Side-chain changes in a minibinder against a Bacteroidota short chain dehydrogenase

A proline at the head of a helix is the most distinctive residue of this site on a short chain dehydrogenase from Bacteroidota. Its ring begins a stretch of nonpolar surface, bordered by glutamates, that lies beside the target's first β-strand. The structures described here are computed, and every change in binding is a prediction rather than a measurement.

Target sequence: MDVLIANAGVGHFASIENITAEQWKETIDTNLTGVFNSVKAGIDALKKTKGYIITIASLAGTNFFKDGSAYNASKFGLVGFSQAIMLDLRQYGIKVTTIMPGSVASHFNDHTPSDADAWKIQPEDIGEVVEDLLKMNPRALPSKVEIRPTIPGK

Starting binder, 67 residues: MQTFEYGGIEIEEEFFKVNGRVSSFLIKASKIEKDADRDLFIRLTKKALILAIKAKANNEDSITLTD

The predicted pose of the binder on its target:
């Protein structure tokens, strides 16, 4: 059994007036192009085992916000890419799921999670979603899974 | 690529990087013969994902699976 997990993510958040070409390129290269490269590299192995591709996108791939131009573009692109390849690869028995978390308590900004981050999606919550996906009867495919904090904090 | 045995199954991992950071990983299991072997693989995949999410903020190049 083979599982490809694409969990890349960098965020640069600034007005279109202030975001730099370097920040744009890093965001697209990491969040989108890197996933494409990983799928291309793993595709032959996944075909042999009827494997599973799981991409970690974001709610920023289905909603947008001020200062989000590069991040939203990359995550909307990743959701679209993931769902398109789900259709391309289903003929080989390969499954593709896009997970779209809300705010994740992580070291994304070089900070250790704290009590102030307890309301956020924890890495373990995403782990539980993946565990459930891998246990599910292969007859059914959750193609997109949104997961949000039950109560957003401040 | 890393290969190791764990609980009677054989695990292989391949890591894909962007700008020196692990961005994706392919995890494979062979010698899965019973339901417990499949459950173990699923548990290891969950642990690998959790570690991968945490490692991005720490600039780590690899992920080590432990029981």
């Amino acid at each position: 059994m083979d599982v490809l997990i694409a969990n890349a993510g960098v965020g640069h958040f600034a007005s279109i007036e202030n975001i730099t070409a370097e920040q744009w390129k890093e965001t697209i290269d990491t969040n989108l192009t890197g996933v494409f490269n990983s799928v291309k590299a793993g595709i032959d192995a996944l075909k042999k085992t009827k494997g599973y591709i799981i991409t970690i996108a974001s709610l920023a791939g289905t909603n947008f916000f001020k200062d989000g131009s590069a991040y939203n573009a990359s995550k909307f692109g990743l959701v679209g890419f993931s769902q398109a390849i789900m259709l391309d690869l289903r003929q080989y028995g390969i499954k593709v799921t896009t997970i779209m978390p809300g705010s994740v308590a992580s070291h994304f900004n070089d900070h250790t999670p704290s009590d102030a981050d307890a309301w956020k999606i924890q890495p373990e919550d995403i782990g539980e979603v993946v565990e459930d996906l891998l246990k599910m009867n292969p007859r059914a495919l959750p193609s997109k899974v949104e997961i949000r904090p039950t109560i957003p904090g401040k | 690529m890393q290969t190791f045995e764990y609980g009677g199954i054989e695990i292989e991992e391949e890591f894909f990087k962007v700008n020196g950071r692990v961005s994706s990983f392919l995890i494979k299991a062979s010698k899965i013969e019973k339901d417990a072997d499949r459950d173990l693989f699923i548990r290891l995949t969950k642990k690998a994902l959790i570690l991968a999410i945490k490692a991005k903020a720490n600039n780590e190049d690899s992920i080590t699976l432990t029981d």

Initially, the binder's third strand pairs with the target backbone from Met1 to Ala8, while its helix lies against the target helix from Pro123 to Lys135. Each trial mutates the working design, the best binder so far, and its mutations are carried forward only if the variant ranks higher.

1. Arg21Lys/Phe25Arg/Ile53Val ranks about level with the starting design. Binder Arg25 loses the phenylalanine's packing on target Ile5 but keeps the backbone hydrogen bond, and the smaller Val53 still reaches target Pro123 and Ile126. Position 21 has no lasting contact in either form. The aromatic ring at 25 therefore appears dispensable.

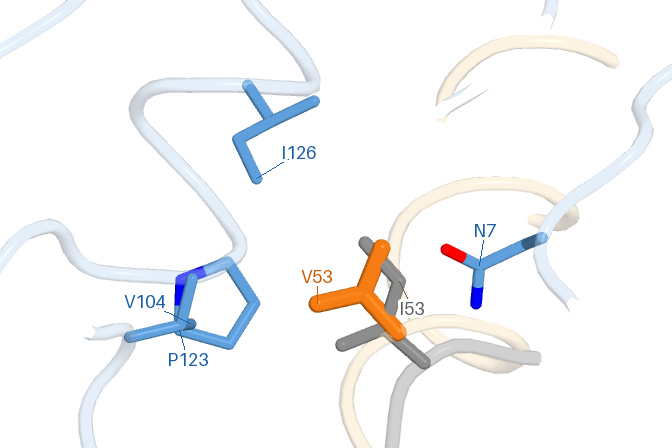
Ile53Val is shown with the old side chain in gray, the new one in orange, and target Asn7, Val104, Pro123 and Ile126 in blue. Dashes in these pictures mark polar contacts in a single prediction; the description keeps to bonds found in a majority of the models.

2. Ala29Leu/Ile42Val/Ile53Thr ranks far lower. Binder Leu29 loses the backbone hydrogen bond to target Met1, while Thr53 exchanges packing on target Ile126 for a hydrogen bond to Asn7. Binder Val42 keeps the isoleucine's partners. A loosened strand end and a hydroxyl beside nonpolar surface are both plausible costs.

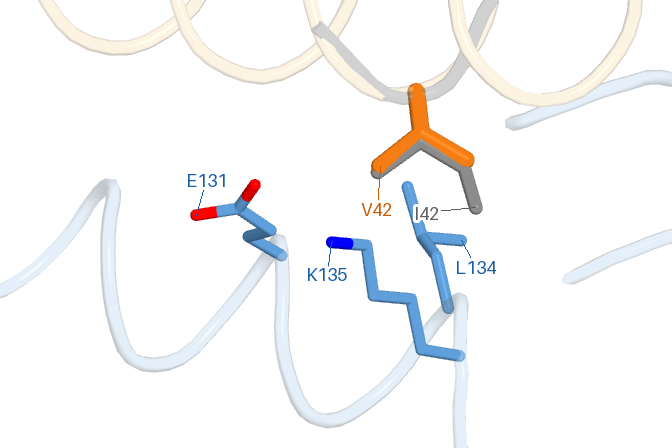
Ile42Val is shown with target Glu131, Leu134 and Lys135.

3. Lys28Ala/Lys56Phe ranks higher and becomes the working design. Binder Lys56 had hydrogen-bonded to the backbone of target Asn7, whereas the phenylalanine rests against target Ala8, Val10 and Thr30. Binder Ala28 still touches target Asp2. Burial of the new ring may outweigh the lost bond, although the shortening at 28 could also contribute.

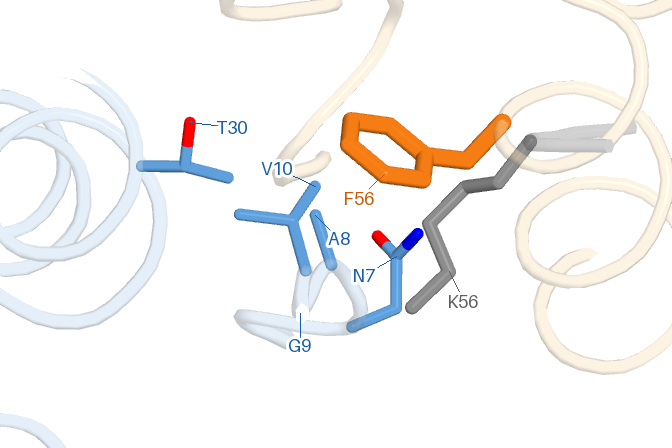
Lys56Phe is shown among target Asn7, Ala8, Gly9, Val10 and Thr30.

4. With Ile42Trp/Lys46Tyr/Leu49Phe, the binder ranks far lower. It can no longer be placed reliably, so its new contacts are unknown. Binder Leu49 had fitted against target Ile5, Ile126 and Val130, and Lys46 had formed a salt bridge with target Glu131. Tyrosine cannot supply that charge, and three aromatic groups may overcrowd the helix face.

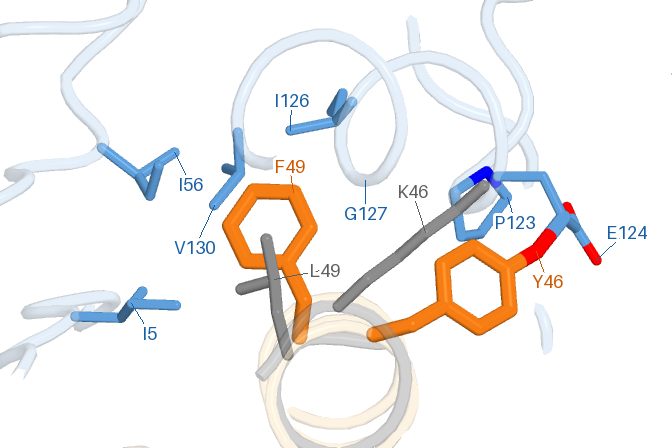
Leu49Phe and Lys46Tyr are shown with target Ile5, Ile56, Pro123, Glu124, Ile126, Gly127 and Val130.

5. Phe16Tyr/Lys46Arg ranks far lower than the working design. Binder Tyr16 still meets target Leu4, Ser38 and Ala41, and Arg46 preserves the salt bridge to target Glu131. Elsewhere, binder Asn58 loses a hydrogen bond to the backbone of target Asn109, but some packing is gained. The contacts do not explain so large a fall.

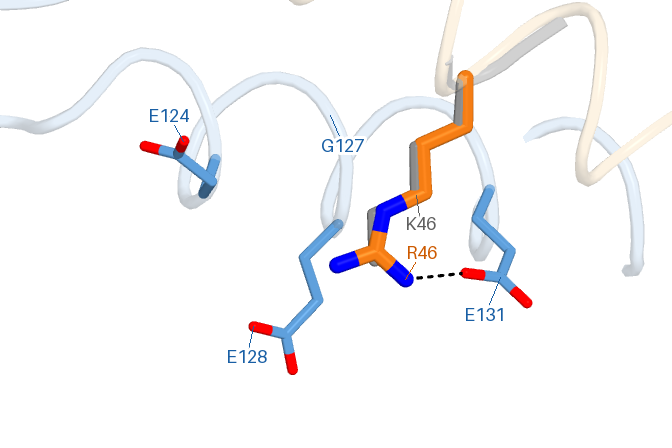
Lys46Arg is shown beside target Glu124, Gly127, Glu128 and Glu131.

6. The Asn19Phe/Leu26Phe/Arg38Trp variant ranks far lower, and its position on the target is uncertain. Beforehand, binder Asn19 only grazed target Glu26, Leu26 lay on target Leu4, and Arg38 bonded to the backbone of target Leu134. Bulky rings may disturb the strand pairing or the helix contact, but their effects cannot be separated.

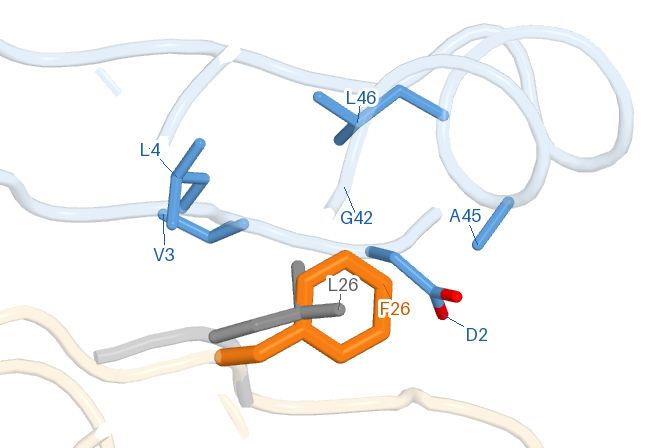
Leu26Phe is shown with target Asp2, Val3, Leu4, Gly42, Ala45 and Leu46.

7. Val18Thr/Arg38Val ranks lower. Binder Thr18 keeps the valine's contact with target Thr30, though it makes that contact more polar. The short Val38 loses both the arginine's packing on target Met1 and its hydrogen bond to target Leu134. That loss is the more visible explanation, but either mutation may be responsible.

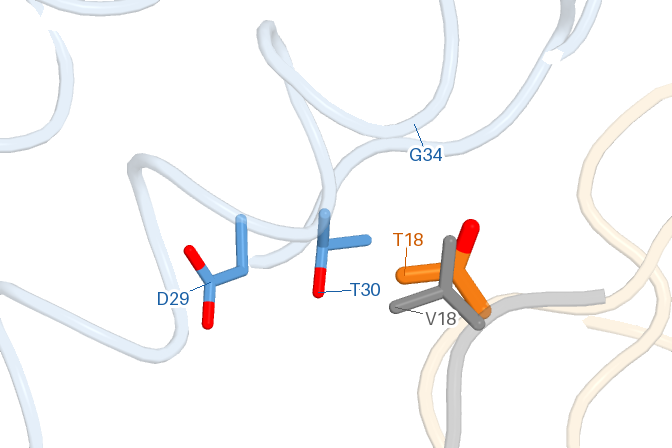
Val18Thr is shown near target Asp29, Thr30 and Gly34.

8. Val18Ser/Ala28Tyr gives a design that ranks far lower. Binder Ser18 and its neighbour Asn19 gain hydrogen bonds to target Thr30, and Tyr28 extends past target Asp2 to Thr49. Added contacts need not be favorable: hydrogen bonds largely replace bonds to water, and a tyrosine may be hard to accommodate where alanine sat.

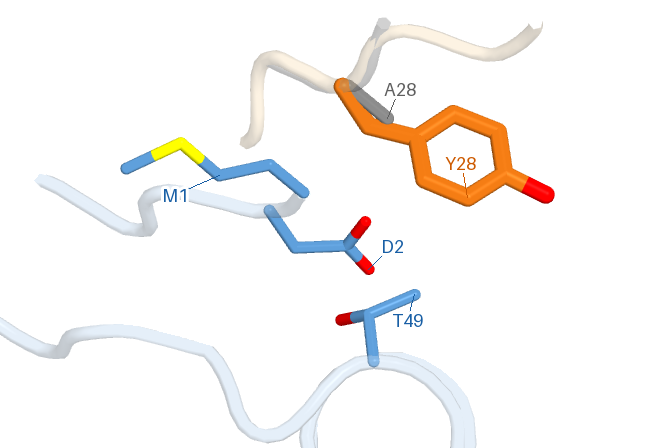
Ala28Tyr is shown with target Met1, Asp2 and Thr49.

9. Phe25Lys/Ile42Asp/Thr45Val ranks higher and is carried forward. The binder shifts, so that the backbone of residue 25 pairs with target Asn7 instead of Ile5, and binder Ser23 pairs with target Gly9. Binder Val18 and Asn19 now reach target Glu26, while Phe16 leaves target Leu4, Ser38 and Ala41. On the binder helix, Val45 retains target Leu134, and Asp42 gives up target Glu131 but stays beside Leu134 and the oppositely charged Lys135. The gain may come from the new strand register, meaning which residues pair across the strands, rather than from any single contact.

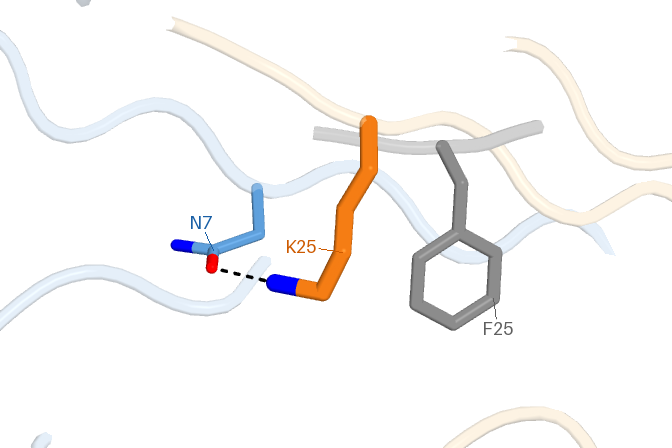
Phe25Lys is shown with target Asn7, the old binder laid onto the new pose.

10. Glu13Val/Lys25Phe/Phe56Ile ranks higher and replaces the working design. The restored Phe25 stays paired with target Asn7, so the new register does not require lysine. Binder residue 56 goes from brushing target Gly9 to brushing Asn7, and residue 13 makes no steady contact. The benefit may be indirect, since binder Val18 gains packing on target Val10 and Thr30, and Leu49 on target Ile126.

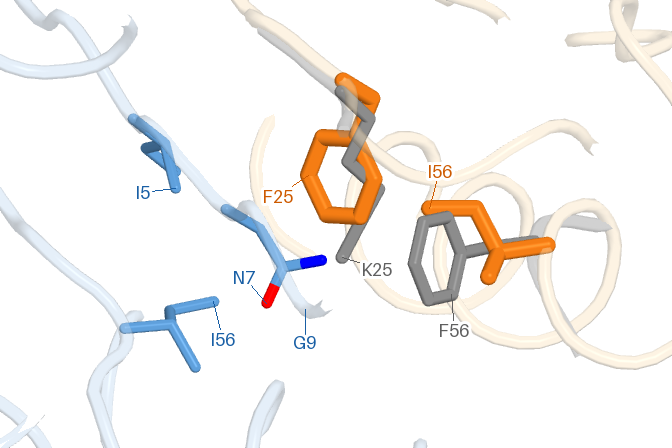
Lys25Phe and Phe56Ile are shown with target Ile5, Asn7, Gly9 and Ile56.

11. Leu26Trp/Lys54His ranks far lower. Binder Leu26 had nestled against target Leu4, Ala6 and Ser38; tryptophan keeps Leu4 but otherwise meets target Asp2, Gly42, Ala45 and Leu46. Binder His54 loses the lysine's salt bridge to target Glu124 and its hydrogen bond to the backbone of target His111. The binder slips toward its earlier register, and both added bulk and lost charge could contribute.

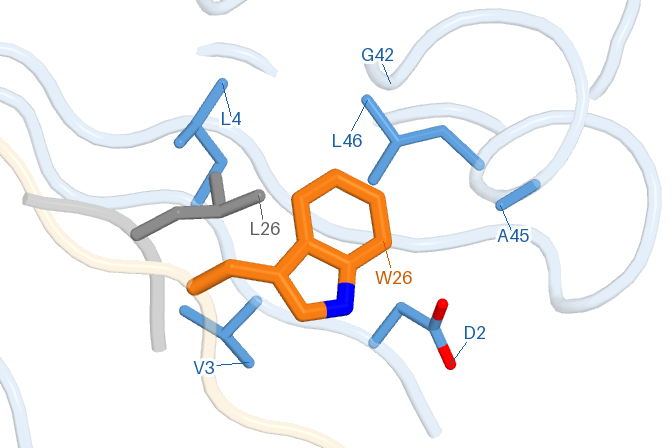
Leu26Trp is shown with target Asp2, Val3, Leu4, Gly42, Ala45 and Leu46, the old binder laid onto the new pose.

12. A binder carrying Leu26Phe/Asp42His/Ile53Thr ranks far lower. Its Phe26 loses target Ala6 and Ser38, and Thr53 again loses target Ile126, while His42 keeps the aspartate's neighbours. The pose moves, drawing binder Val18 away from target Val10, Glu26 and Thr30. Together with earlier trials, this casts suspicion on an aromatic at 26 and a polar residue at 53.

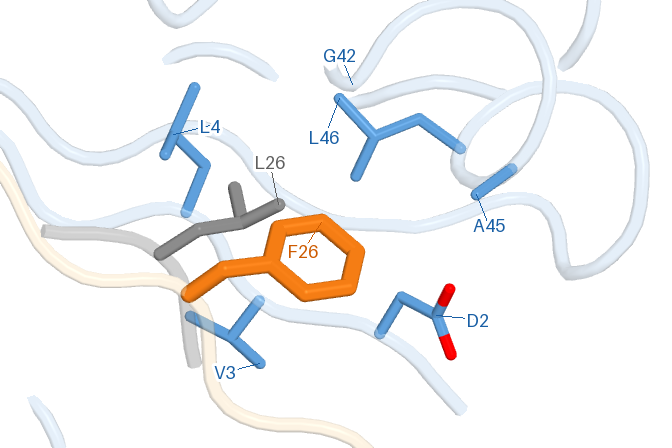
Leu26Phe is shown with target Asp2, Val3, Leu4, Gly42, Ala45 and Leu46, the old binder laid onto the new pose.

13. Ile27Trp/Ala28Gln/Ile50Met ranks far lower, with no dependable model of the complex. In the working design, Ile27 pairs with target Ile5, Ala28 touches target Met1, and Ile50 covers target Pro123, Glu124 and Gly127. Larger or longer side chains may disrupt the strand and helix contacts at once.

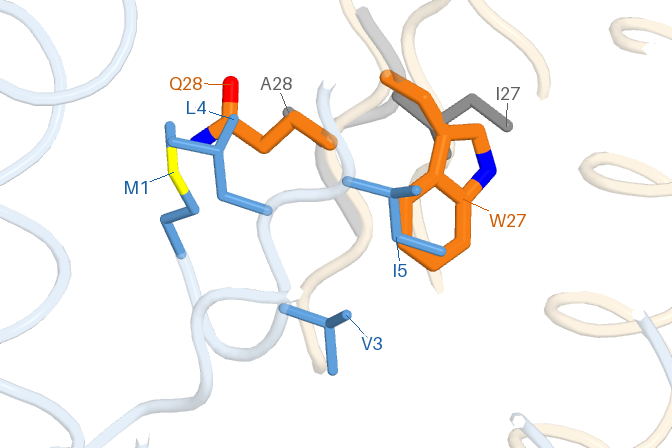
Ile27Trp and Ala28Gln are shown with target Met1, Val3, Leu4 and Ile5, the variant laid onto the earlier design's pose.

14. After Ala28Tyr/Leu51Asn, the design ranks far lower. Binder Tyr28 adds target Asp2 and Thr49 to the alanine's contact with Met1, but the binder moves and lets go of target Glu26. Tyrosine here has now accompanied a large fall from two different working designs. Binder residue 51 has no stable contact, although asparagine could weaken its helix.

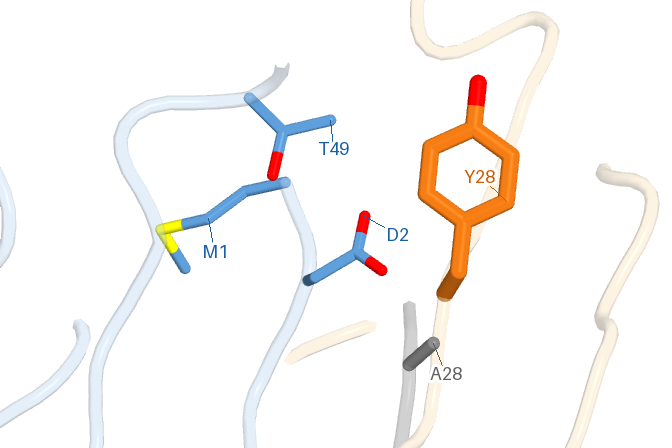
Ala28Tyr is shown with target Met1, Asp2 and Thr49, the old binder laid onto the new pose.

15. Phe25Met/Ala29Ile leaves the ranking essentially unchanged. Binder Met25 keeps the backbone bond and packing with target Asn7. Binder Ile29 remains paired with target Asp2 and Val3 and adds packing on the latter. Both positions seem to allow some variety provided the backbone pairing survives.

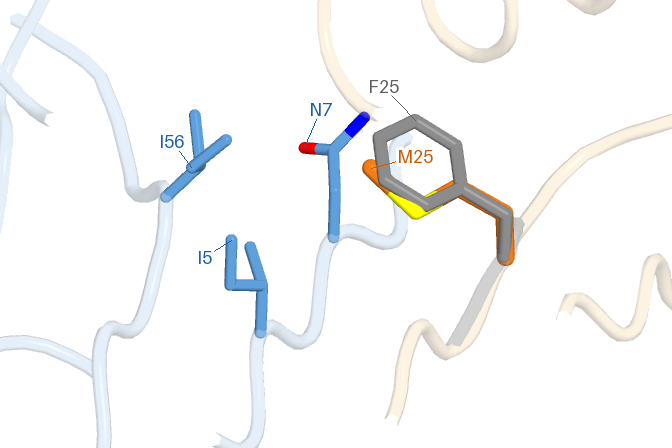
Phe25Met is shown with target Ile5, Asn7 and Ile56.

16. Ser30His/Asp42Trp ranks on a par with the working design. Binder His30 turns a glancing contact into packing and a hydrogen bond with target Met1, to no evident advantage. Binder Trp42 lies on target Leu134 and Lys135 as the aspartate did, which suggests that neither negative charge nor small size is essential there.

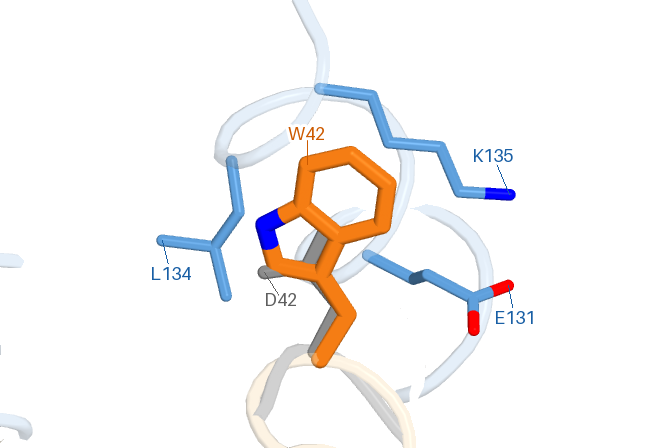
Asp42Trp is shown beside target Glu131, Leu134 and Lys135.

17. Ser30Asp/Phe41Tyr/Leu49Ile ranks far lower. Binder Tyr41 loses the phenylalanine's packing on target Asp2 and Val3, Ile49 loses target Ile126, and the pose shifts. Binder Asp30 only skims target Met1. The added hydroxyl, the altered branching and a new negative charge near target Asp2 are all possible causes.

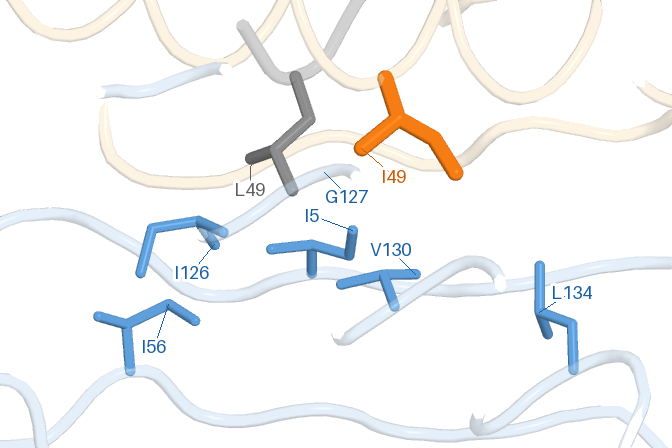
Leu49Ile is shown among target Ile5, Ile56, Ile126, Gly127, Val130 and Leu134.

18. The Ala29Trp/Lys46Arg variant ranks far lower. Binder Trp29 spreads over target Met1, Val3 and Leu134, and its backbone pairs with Met1 instead of Asp2 and Val3, as in the earlier register. Binder Arg46 keeps the salt bridge to target Glu131 but leaves Gly127. The tryptophan may push the strand back, though arginine also accompanied the fall in trial 5.

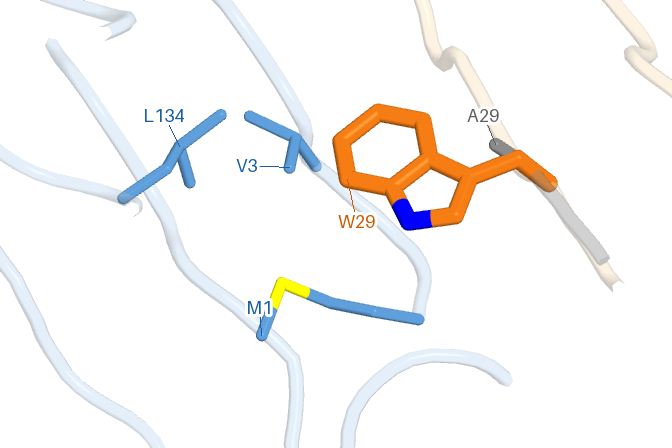
Ala29Trp is shown with target Met1, Val3 and Leu134, the old binder laid onto the new pose.

The best design overall comes from trial 10. It differs from the start by Glu13Val/Lys28Ala/Ile42Asp/Thr45Val/Lys56Ile, ranks far higher, and has a confidently predicted interface.

Final sequence: MQTFEYGGIEIEVEFFKVNGRVSSFLIAASKIEKDADRDLFDRLVKKALILAIKAIANNEDSITLTD

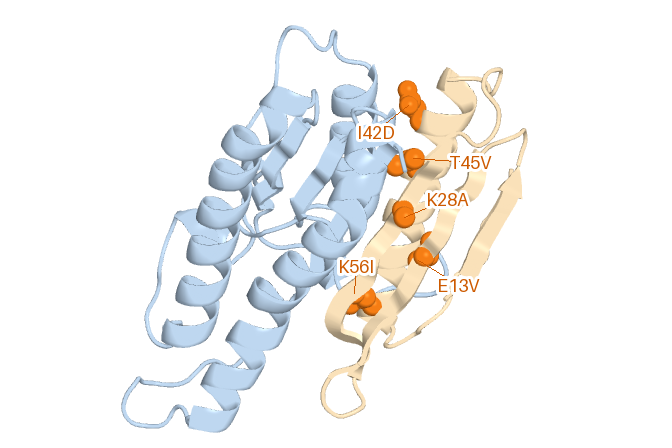
The final complex is shown with the target in pale blue, the binder in pale orange, and side chains that differ from the start as orange spheres.

Because no mutation is tested alone, the preferences of individual positions remain inferences. The predictions favor a binder strand whose residues 23, 25, 27 and 29 pair with target Gly9, Asn7, Ile5 and Val3, respectively. Along that strand they favor leucine at 26, against target Leu4, Ala6 and Ser38, and a small residue at 28. Nearby, binder Val18 supplies nonpolar contact with target Val10 and Thr30, and Asn19 a hydrogen bond to target Glu26.

On the binder helix, the predictions favor a nonpolar face: Phe41 on target Val3, Val45 on target Leu134, Leu49 on target Ile5, Ile126 and Val130, and Ile50 and Ile53 around target Pro123. Lysines at 46 and 54 complement target Glu131 and Glu124. Binder positions 25 and 42 appear the most permissive.

The changes to avoid, on this evidence, are aromatics at binder positions 26 to 28, tryptophan at 29, polar residues at 18 or 53, and replacement of either lysine or of Leu49. For predicted binding, preserving the strand register and the fit of the helix appears to matter more than adding contacts with larger side chains.